Designing a minibinder against an alpha-isopropylmalate synthase regulatory domain

The target was a Bacillaceae protein containing the regulatory domain of alpha-isopropylmalate synthase, an enzyme of leucine biosynthesis. The site lay mostly across a set of strands and their adjoining loops.

Target sequence: MKYYSDNFYELIDLQVISNPIFPSASVKIKKGNQIFMSSTFGSGPIDALYSSIKEIIDLDIKLLEYKIRSVSRGKEALGKVKLQVDYKGEKYIAKTTDTDVIKSSALAYINVVNSNVVGNLLPV

Starting binder, a helical protein of 80 residues: DYEEIIKEKFERFGIKVTRKNLKELMKAVKKVEKKDGKQVKQLLEALTFFLKSLKENKPSQEEAQKQLEKWIKSLKKKLQ

Modelled complex:
Amino acid sequence: MKYYSDNFYELIDLQVISNPIFPSASVKIKKGNQIFMSSTFGSGPIDALYSSIKEIIDLDIKLLEYKIRSVSRGKEALGKVKLQVDYKGEKYIAKTTDTDVIKSSALAYINVVNSNVVGNLLPV
Amino acid sequence: DYEEIIKEKFERFGIKVTRKNLKELMKAVKKVEKKDGKQVKQLLEALTFFLKSLKENKPSQEEAQKQLEKWIKSLKKKLQ
């Protein structure tokens, strides 16, 4: 029995450069059996990252809130990301944690899409 | 000078550049250089980042050209 959507997204790879003039990001995202890439600019590294993801995940998602904070002190500083979005009048939140805050940010976006917009592909 | 550097980057990554797109890239380089010549290095590094990322995806030449034109459009917006 097959139980998933062909629109389920998986982060395969990402690269971000903190070029002071040309912040850029490149992402690889799997959708079903296909891998897509996108590369674009932003006003900063996170904006470039989200713009690159949005190029592939072509949904009318509006960012309402993006917050990061450290969740530990010293040796294992973990980047916790809270992302709140609006999609078709509904608000959704994703929270992720990773030592790489760039990766955590990408996963938050992809998770909010997979869990709430593509239609809860995983069993409840 | 910069034109040859740009052509060499495209050859290095095996991605063709049309005369039209090369002209648009040269316009961008000249605009950046006029503002602050030190920033041309930053633009060329961003181009290298893009071409490397594009090559790693192993695109057809048609797909590569579509991605390049999107990237150039994004660059032009950045420079406005």
């Amino acid at each position: 029995m097959k139980y998933y959507s062909d629109n389920f997204y998986e982060l395969i790879d990402l690269q971000v450069i903190s070029n002071p003039i040309f912040p850029s990001a490149s992402v690889k995202i799997k959708k079903g059996n296909q891998i897509f890439m996108s590369s674009t600019f932003g006003s900063g590294p996170i904006d470039a990252l989200y713009s690159s993801i949005k190029e592939i995940i072509d949904l009318d998602i509006k960012l309402l809130e993006y917050k990061i904070r450290s969740v530990s002190r010293g040796k294992e500083a973990l980047g916790k990301v809270k992302l709140q979005v609006d999609y078709k009048g509904e608000k959704y939140i994703a929270k992720t944690t990773d030592t790489d805050v760039i990766k955590s940010s990408a996963l938050a976006y992809i998770n909010v899409v997979n869990s709430n917009v593509v239609g809860n592909l995983l069993p409840v | 000078d910069y034109e040859e550097i740009i052509k060499e980057k495209f050859e290095r990554f095996g991605i063709k550049v049309t005369r039209k797109n090369l002209k648009e890239l040269m316009k961008a380089v000249k605009k950046v250089e006029k503002k602050d010549g030190k920033q041309v290095k930053q633009l060329l590094e961003a181009l290298t980042f893009f071409l490397k990322s594009l090559k790693e995806n192993k695109p057809s030449q048609e797909e590569a050209q579509k991605q390049l034109e999107k990237w150039i459009k994004s660059l032009k917006k950045k420079l406005q």

The binder's third helix initially ran across the target's strands, from Phe22 in a loop toward Met37, while its fourth helix lay against the target's Phe22 and Phe41. Each round mutated the best design so far, called the template, and was compared with it. All structures and outcomes here were computed, with each model judged at its binding interface, and none was measured.

Round 1, Ala46Tyr + Glu56His, was predicted to diminish binding sharply. In the binder's third helix, Ala46 had grazed the target's Ile17, Phe22 and Phe41, and Glu56 its Gln15 and Lys28. The variant could not be placed reliably. Tyrosine may have crowded the interface, but the histidine could also have been responsible.

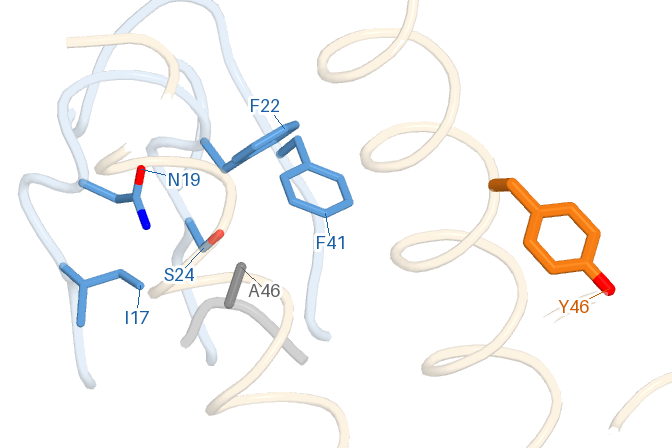
Ala46Tyr, laid onto the template's pose near target Ile17, Phe22 and Phe41, with the old side chain gray, the new one orange and target residues blue. Only one of the repeated predictions is pictured each time, with dashes for its possible hydrogen bonds; the text goes by what most predictions agree on, which may be fewer bonds.

Round 2 made Lys78Asn, and predicted affinity decreased. From the fourth helix, the lysine had lain against the target's Phe22 and hydrogen-bonded to the backbone of its Ile21 and Gly42. Asparagine kept the Gly42 bond and touched Phe41, but lost Ile21 and Phe22, probably for lack of reach.

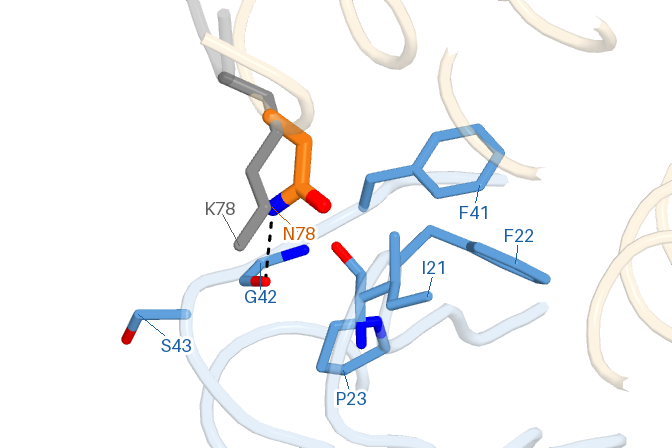
Lys78Asn beside target Ile21, Phe22, Phe41 and Gly42.

With Ala46Val + Glu56Arg in round 3, predicted affinity fell steeply. No dependable binding arrangement emerged to replace the light contacts of the original residues. Branched valine is less comfortable in a helix than alanine, and arginine may have been repelled by the target's Lys28, but the effects could not be separated.

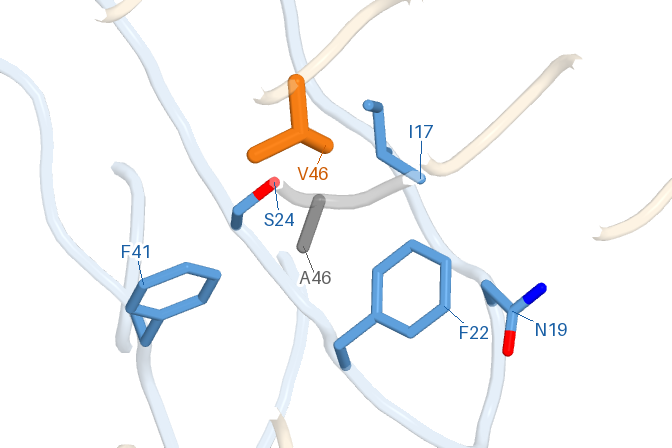
Ala46Val near target Ile17, Phe22 and Phe41.

Round 4, Ser53His + Glu56Gln, was predicted to diminish binding greatly. The binder's Ser53, in the third helix, had hydrogen-bonded to the target's Ser26, and the variant's position on the target was uncertain. A histidine ring may not have fitted where the small hydroxyl did, though neither mutation was tested alone.

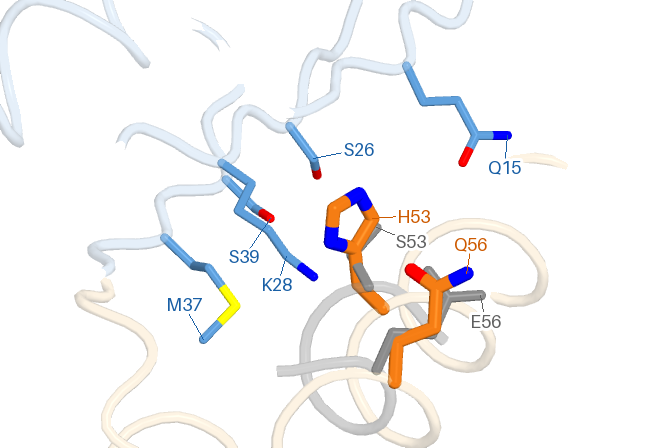
Ser53His + Glu56Gln near target Gln15, Ser26, Lys28 and Met37.

Predicted affinity decreased in round 5 with Gln42Ile + Lys78Gln. The third helix's Gln42 had rested along the target loop from Asn19 to Phe22, hydrogen-bonding to the Asn19 backbone. Isoleucine, with no polar group, kept only Phe22. Gln78 retained Phe22 and the Gly42 bond and reached Phe41, but like asparagine it lost the bond to Ile21. Either loss may have mattered.

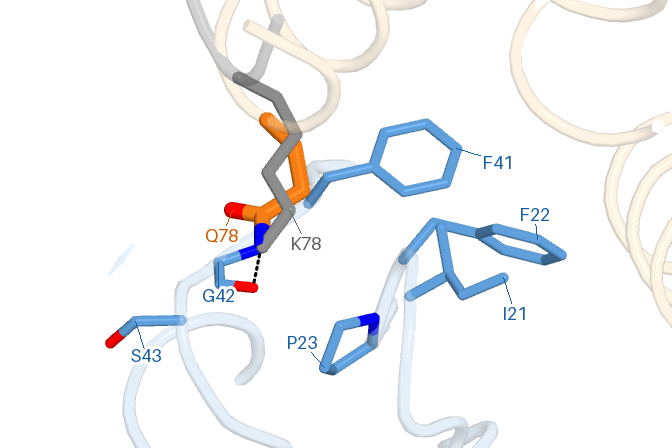
Lys78Gln beside target Ile21, Phe22, Phe41 and Gly42.

Round 6 combined Ala46Ile + Ser74Asp, which was predicted to diminish binding. Ile46 settled against the target's Ile17, Phe22, Ser24 and Phe41, so a larger residue could fit there. In the fourth helix, however, Asp74 only brushed the Phe41 ring that serine had rested on. A carboxylate is a poor partner for an aromatic face, and it may have masked any benefit from isoleucine.

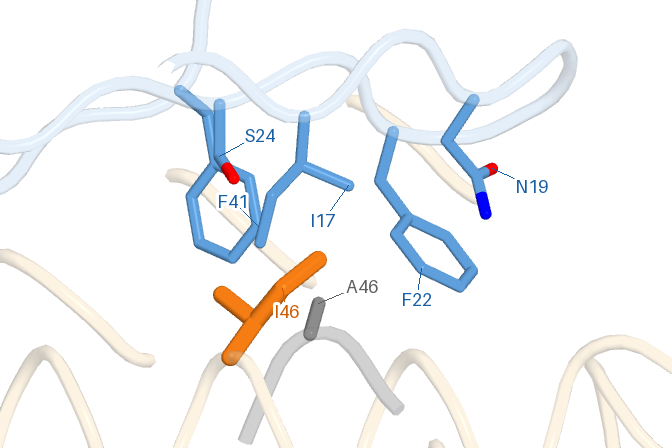
Ala46Ile among target Ile17, Phe22, Ser24 and Phe41.

Ser53Asn + Leu54Ile, in round 7, left predicted affinity essentially unchanged. Asn53 gave up the hydrogen bond to the target's Ser26 and leaned on its Met37, while Ile54 largely withdrew from Met37. Elsewhere, the binder's Val32 and Lys35 gained contact with the target loop. The Ser26 bond thus seemed replaceable, and the template stayed the same.

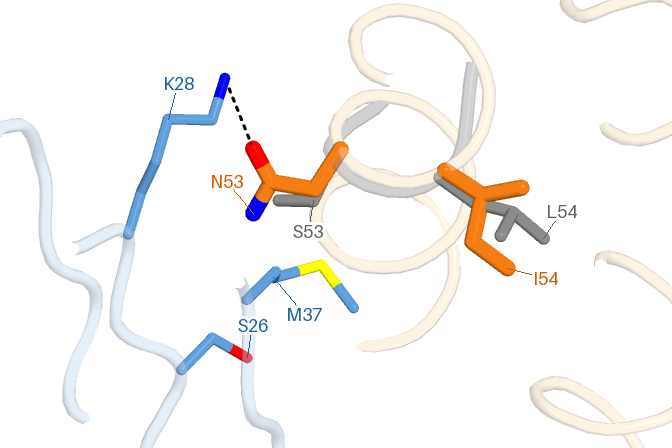
Ser53Asn + Leu54Ile near target Ser26, Lys28 and Met37, with the old binder laid onto the new pose.

Round 8 introduced Lys52Glu, and predicted binding held about level. Neither side chain at this third-helix position engaged the target consistently, which probably explained why reversing the charge mattered so little. It was not kept.

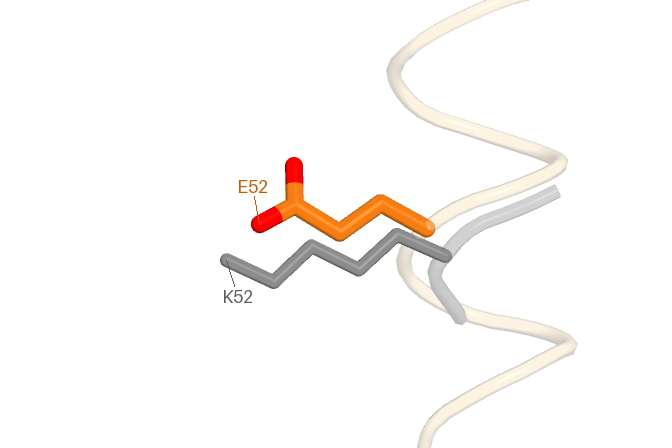
Lys52Glu, with no target residue near enough to draw.

In round 9, Asn57Leu was predicted to diminish binding severely. The binder's Asn57, late in the third helix, had rested on the target's Met37. Leucine might seem a natural partner for methionine, yet the variant found no convincing placement. Exposed strand backbone offers hydrogen bonds, so this position may have needed a polar side chain.

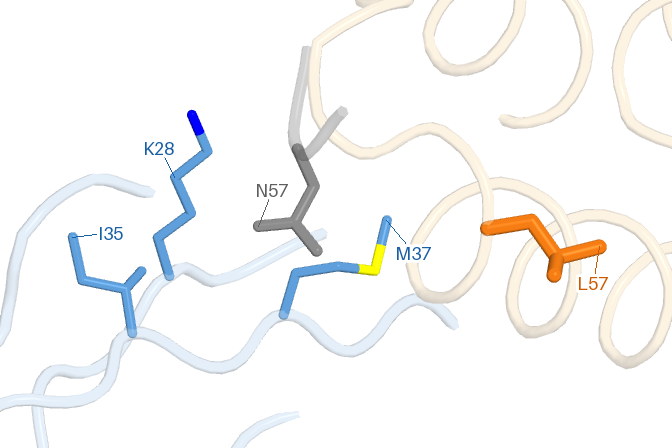
Asn57Leu, laid onto the template's pose near target Lys28, Ile35 and Met37.

Round 10, Glu45Gln, was predicted to boost binding greatly. This third-helix position merely exchanged a faint contact with the target's Asn19 for one with Ile17. Around it, the binder's Val32 gained Phe22, Lys35 gained Ile21 and Gln39 gained Asn19, while Gln42 lost its backbone bond to Asn19. Similar shifts had brought no benefit in rounds 2 and 7, so the contacts did not fully explain the gain. A neutral amide may simply have been easier to place beside hydrophobic Ile17 than a charge. This variant became the template.

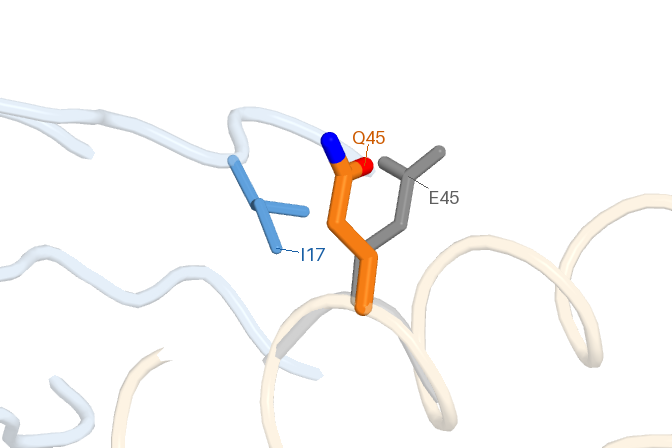
Glu45Gln beside target Ile17, with the old binder laid onto the new pose.

Round 11 made Asp36Val, and predicted affinity dropped sharply. Asp36, in the loop between the binder's second and third helices, had only skimmed the target's Ile21, and valine made no lasting contact. So small a change hardly accounted for the result. Aspartate often stabilizes turns and may have helped shape this one.

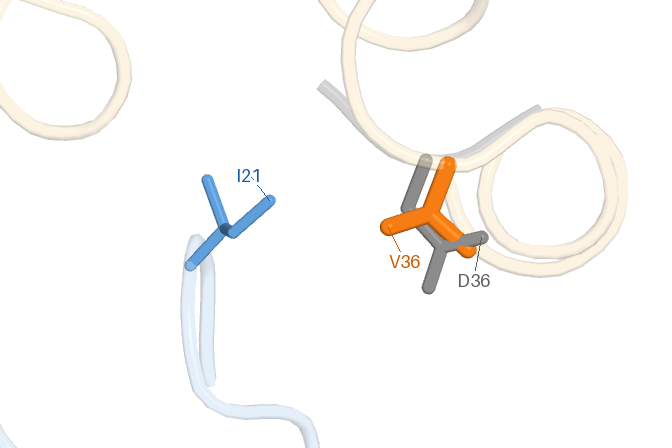
Asp36Val near target Ile21.

Pro59Glu, in round 12, was predicted to diminish binding heavily. Pro59 sat in the loop after the third helix without consistently touching the target, yet the variant could not be docked with confidence. Contacts offered no explanation, though proline's rigidity may have helped position the flanking helices.

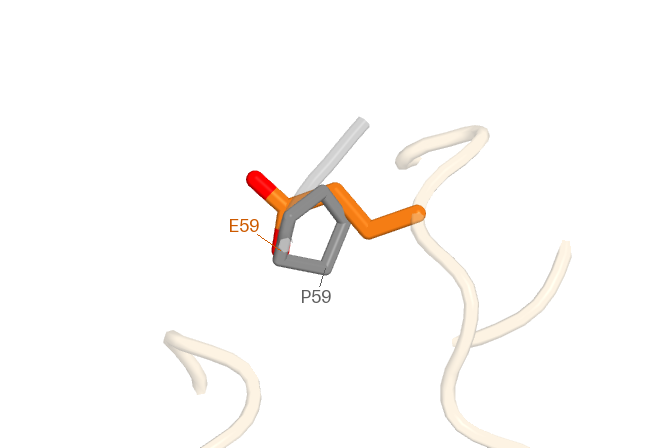
Pro59Glu, with no target residue within drawing distance.

Round 13 applied Lys52Glu to the new template, with no appreciable change in predicted affinity. The binder's Lys52 now lay against the target's Met37, and glutamate did likewise. The contact probably relied on the hydrocarbon stretch that both side chains share. Lysine was retained.

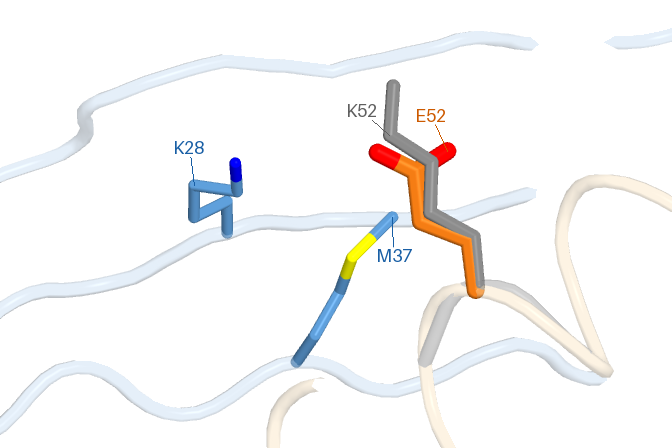
Lys52Glu near target Lys28 and Met37.

For Val32Ala in round 14, predicted affinity decreased dramatically. Val32, in the binder's second helix, had pressed against the target's Phe22, which alanine no longer reached. The binder shifted: its Lys35 lost Ile21, its Gln39 lost Asn19 and Phe22, and its Gln42 regained the original bond to Asn19. Valine's nonpolar bulk apparently helped hold the arrangement seen since round 10.

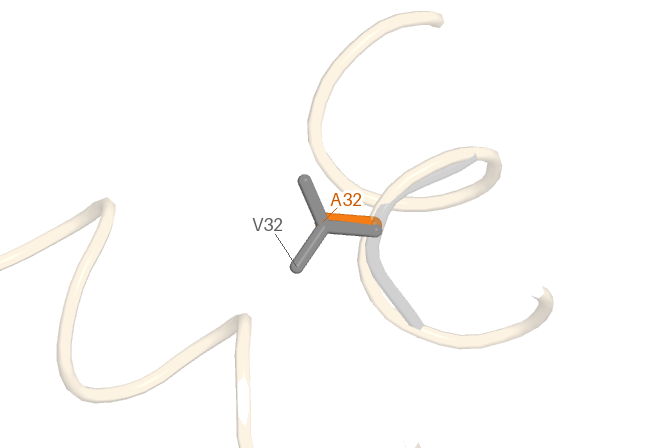
Val32Ala, with the old binder laid onto the new pose and no target residue close enough to show.

Round 15 paired Gln45Val + Leu75Ser and was predicted to diminish binding substantially. The binder's Gln45 had been just within reach of the target's Ile17, and Leu75, in the fourth helix, had covered its Phe41. No trustworthy complex was obtained. Replacing leucine with a small polar residue plausibly removed hydrophobic support, though valine could have contributed too.

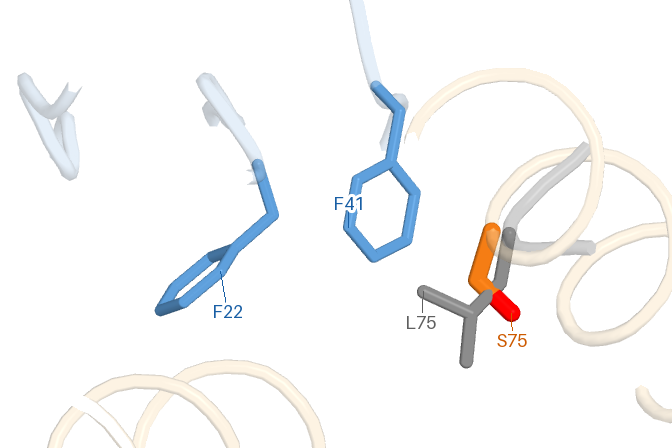
Leu75Ser near target Phe22 and Phe41.

With Gln39Ser + Phe49Leu in round 16, predicted affinity fell a long way. Early in the third helix, Gln39 had spanned the target's Asn19, Ile21 and Phe22, whereas serine scarcely reached Ile21 and Phe22. Farther along, Leu49 preserved phenylalanine's contacts with the target's Gln15 and Ile17. The shortened residue at 39 therefore looked the likelier cause.

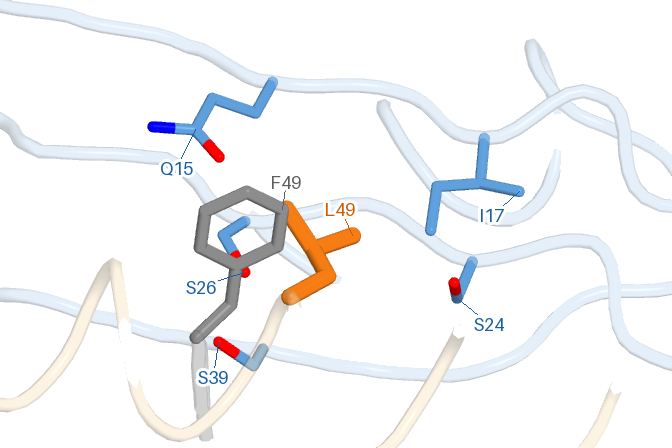
Phe49Leu near target Gln15, Ile17, Ser24 and Ser26.

Round 17, Phe49Leu + Glu56Gln, was predicted to boost binding. Leu49 kept the target's Gln15 and traded Ile17 for Ser26. Glu56 had rested on the target's Ile35 and Met37; glutamine kept these, added Phe36 and hydrogen-bonded to the Ile35 backbone. Unlike a carboxylate, its amide can donate a hydrogen bond, which plausibly suited this strand, although the credit belonged to the pair. Both were kept. Each had earlier appeared in a losing combination, a reminder that a pair's outcome need not describe its members.

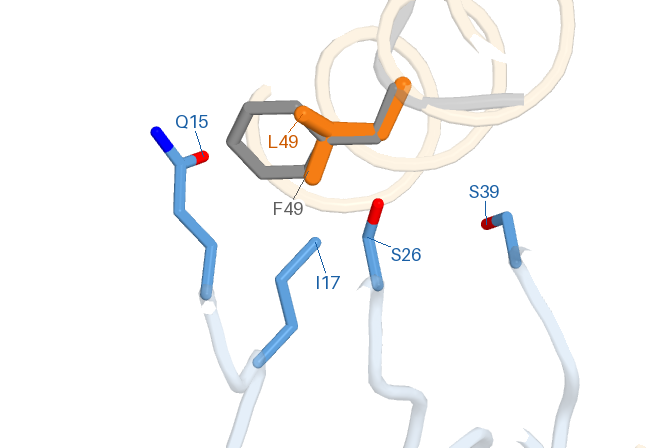
Phe49Leu near target Gln15, Ile17, Ser26 and Ser39.

The best design overall carried Glu45Gln + Phe49Leu + Glu56Gln, with a confidently modelled interface and predicted affinity far above the start.

Final sequence: DYEEIIKEKFERFGIKVTRKNLKELMKAVKKVEKKDGKQVKQLLQALTLFLKSLKQNKPSQEEAQKQLEKWIKSLKKKLQ

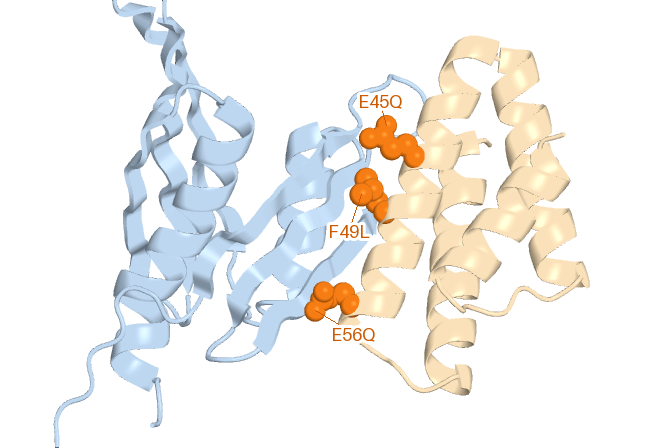
The final complex, with the target pale blue, the binder pale orange and side chains that differ from the start shown as orange spheres.

The predictions favored nonpolar cover for the target's Phe22 and Phe41, supplied by the binder's Val32, Leu43, Trp71 and Leu75. Around the target's loops, they favored long side chains with polar tips: Gln39 along Asn19, Ile21 and Phe22, Gln42 hydrogen-bonding to Asn19, and Lys78 reaching the Gly42 backbone. Along the strands, they favored neutral amides, with the binder's Gln45 against Ile17, and its Gln56 and Asn57 bonding to the backbone of Ile35 and Met37. Between these, the binder's Leu49 and Phe50 provided hydrophobic contact, while position 52 accepted either charge.

The changes to avoid, by these predictions, were shortening the binder's Val32 or Lys78, putting leucine at 57, and replacing Asp36 with valine or Pro59 with glutamate, even though those loop residues had little or no target contact. Serine at 39 or 75, isoleucine at 42, histidine at 53, aspartate at 74 and larger residues at 46 were also suspect, but only on the evidence of paired mutations.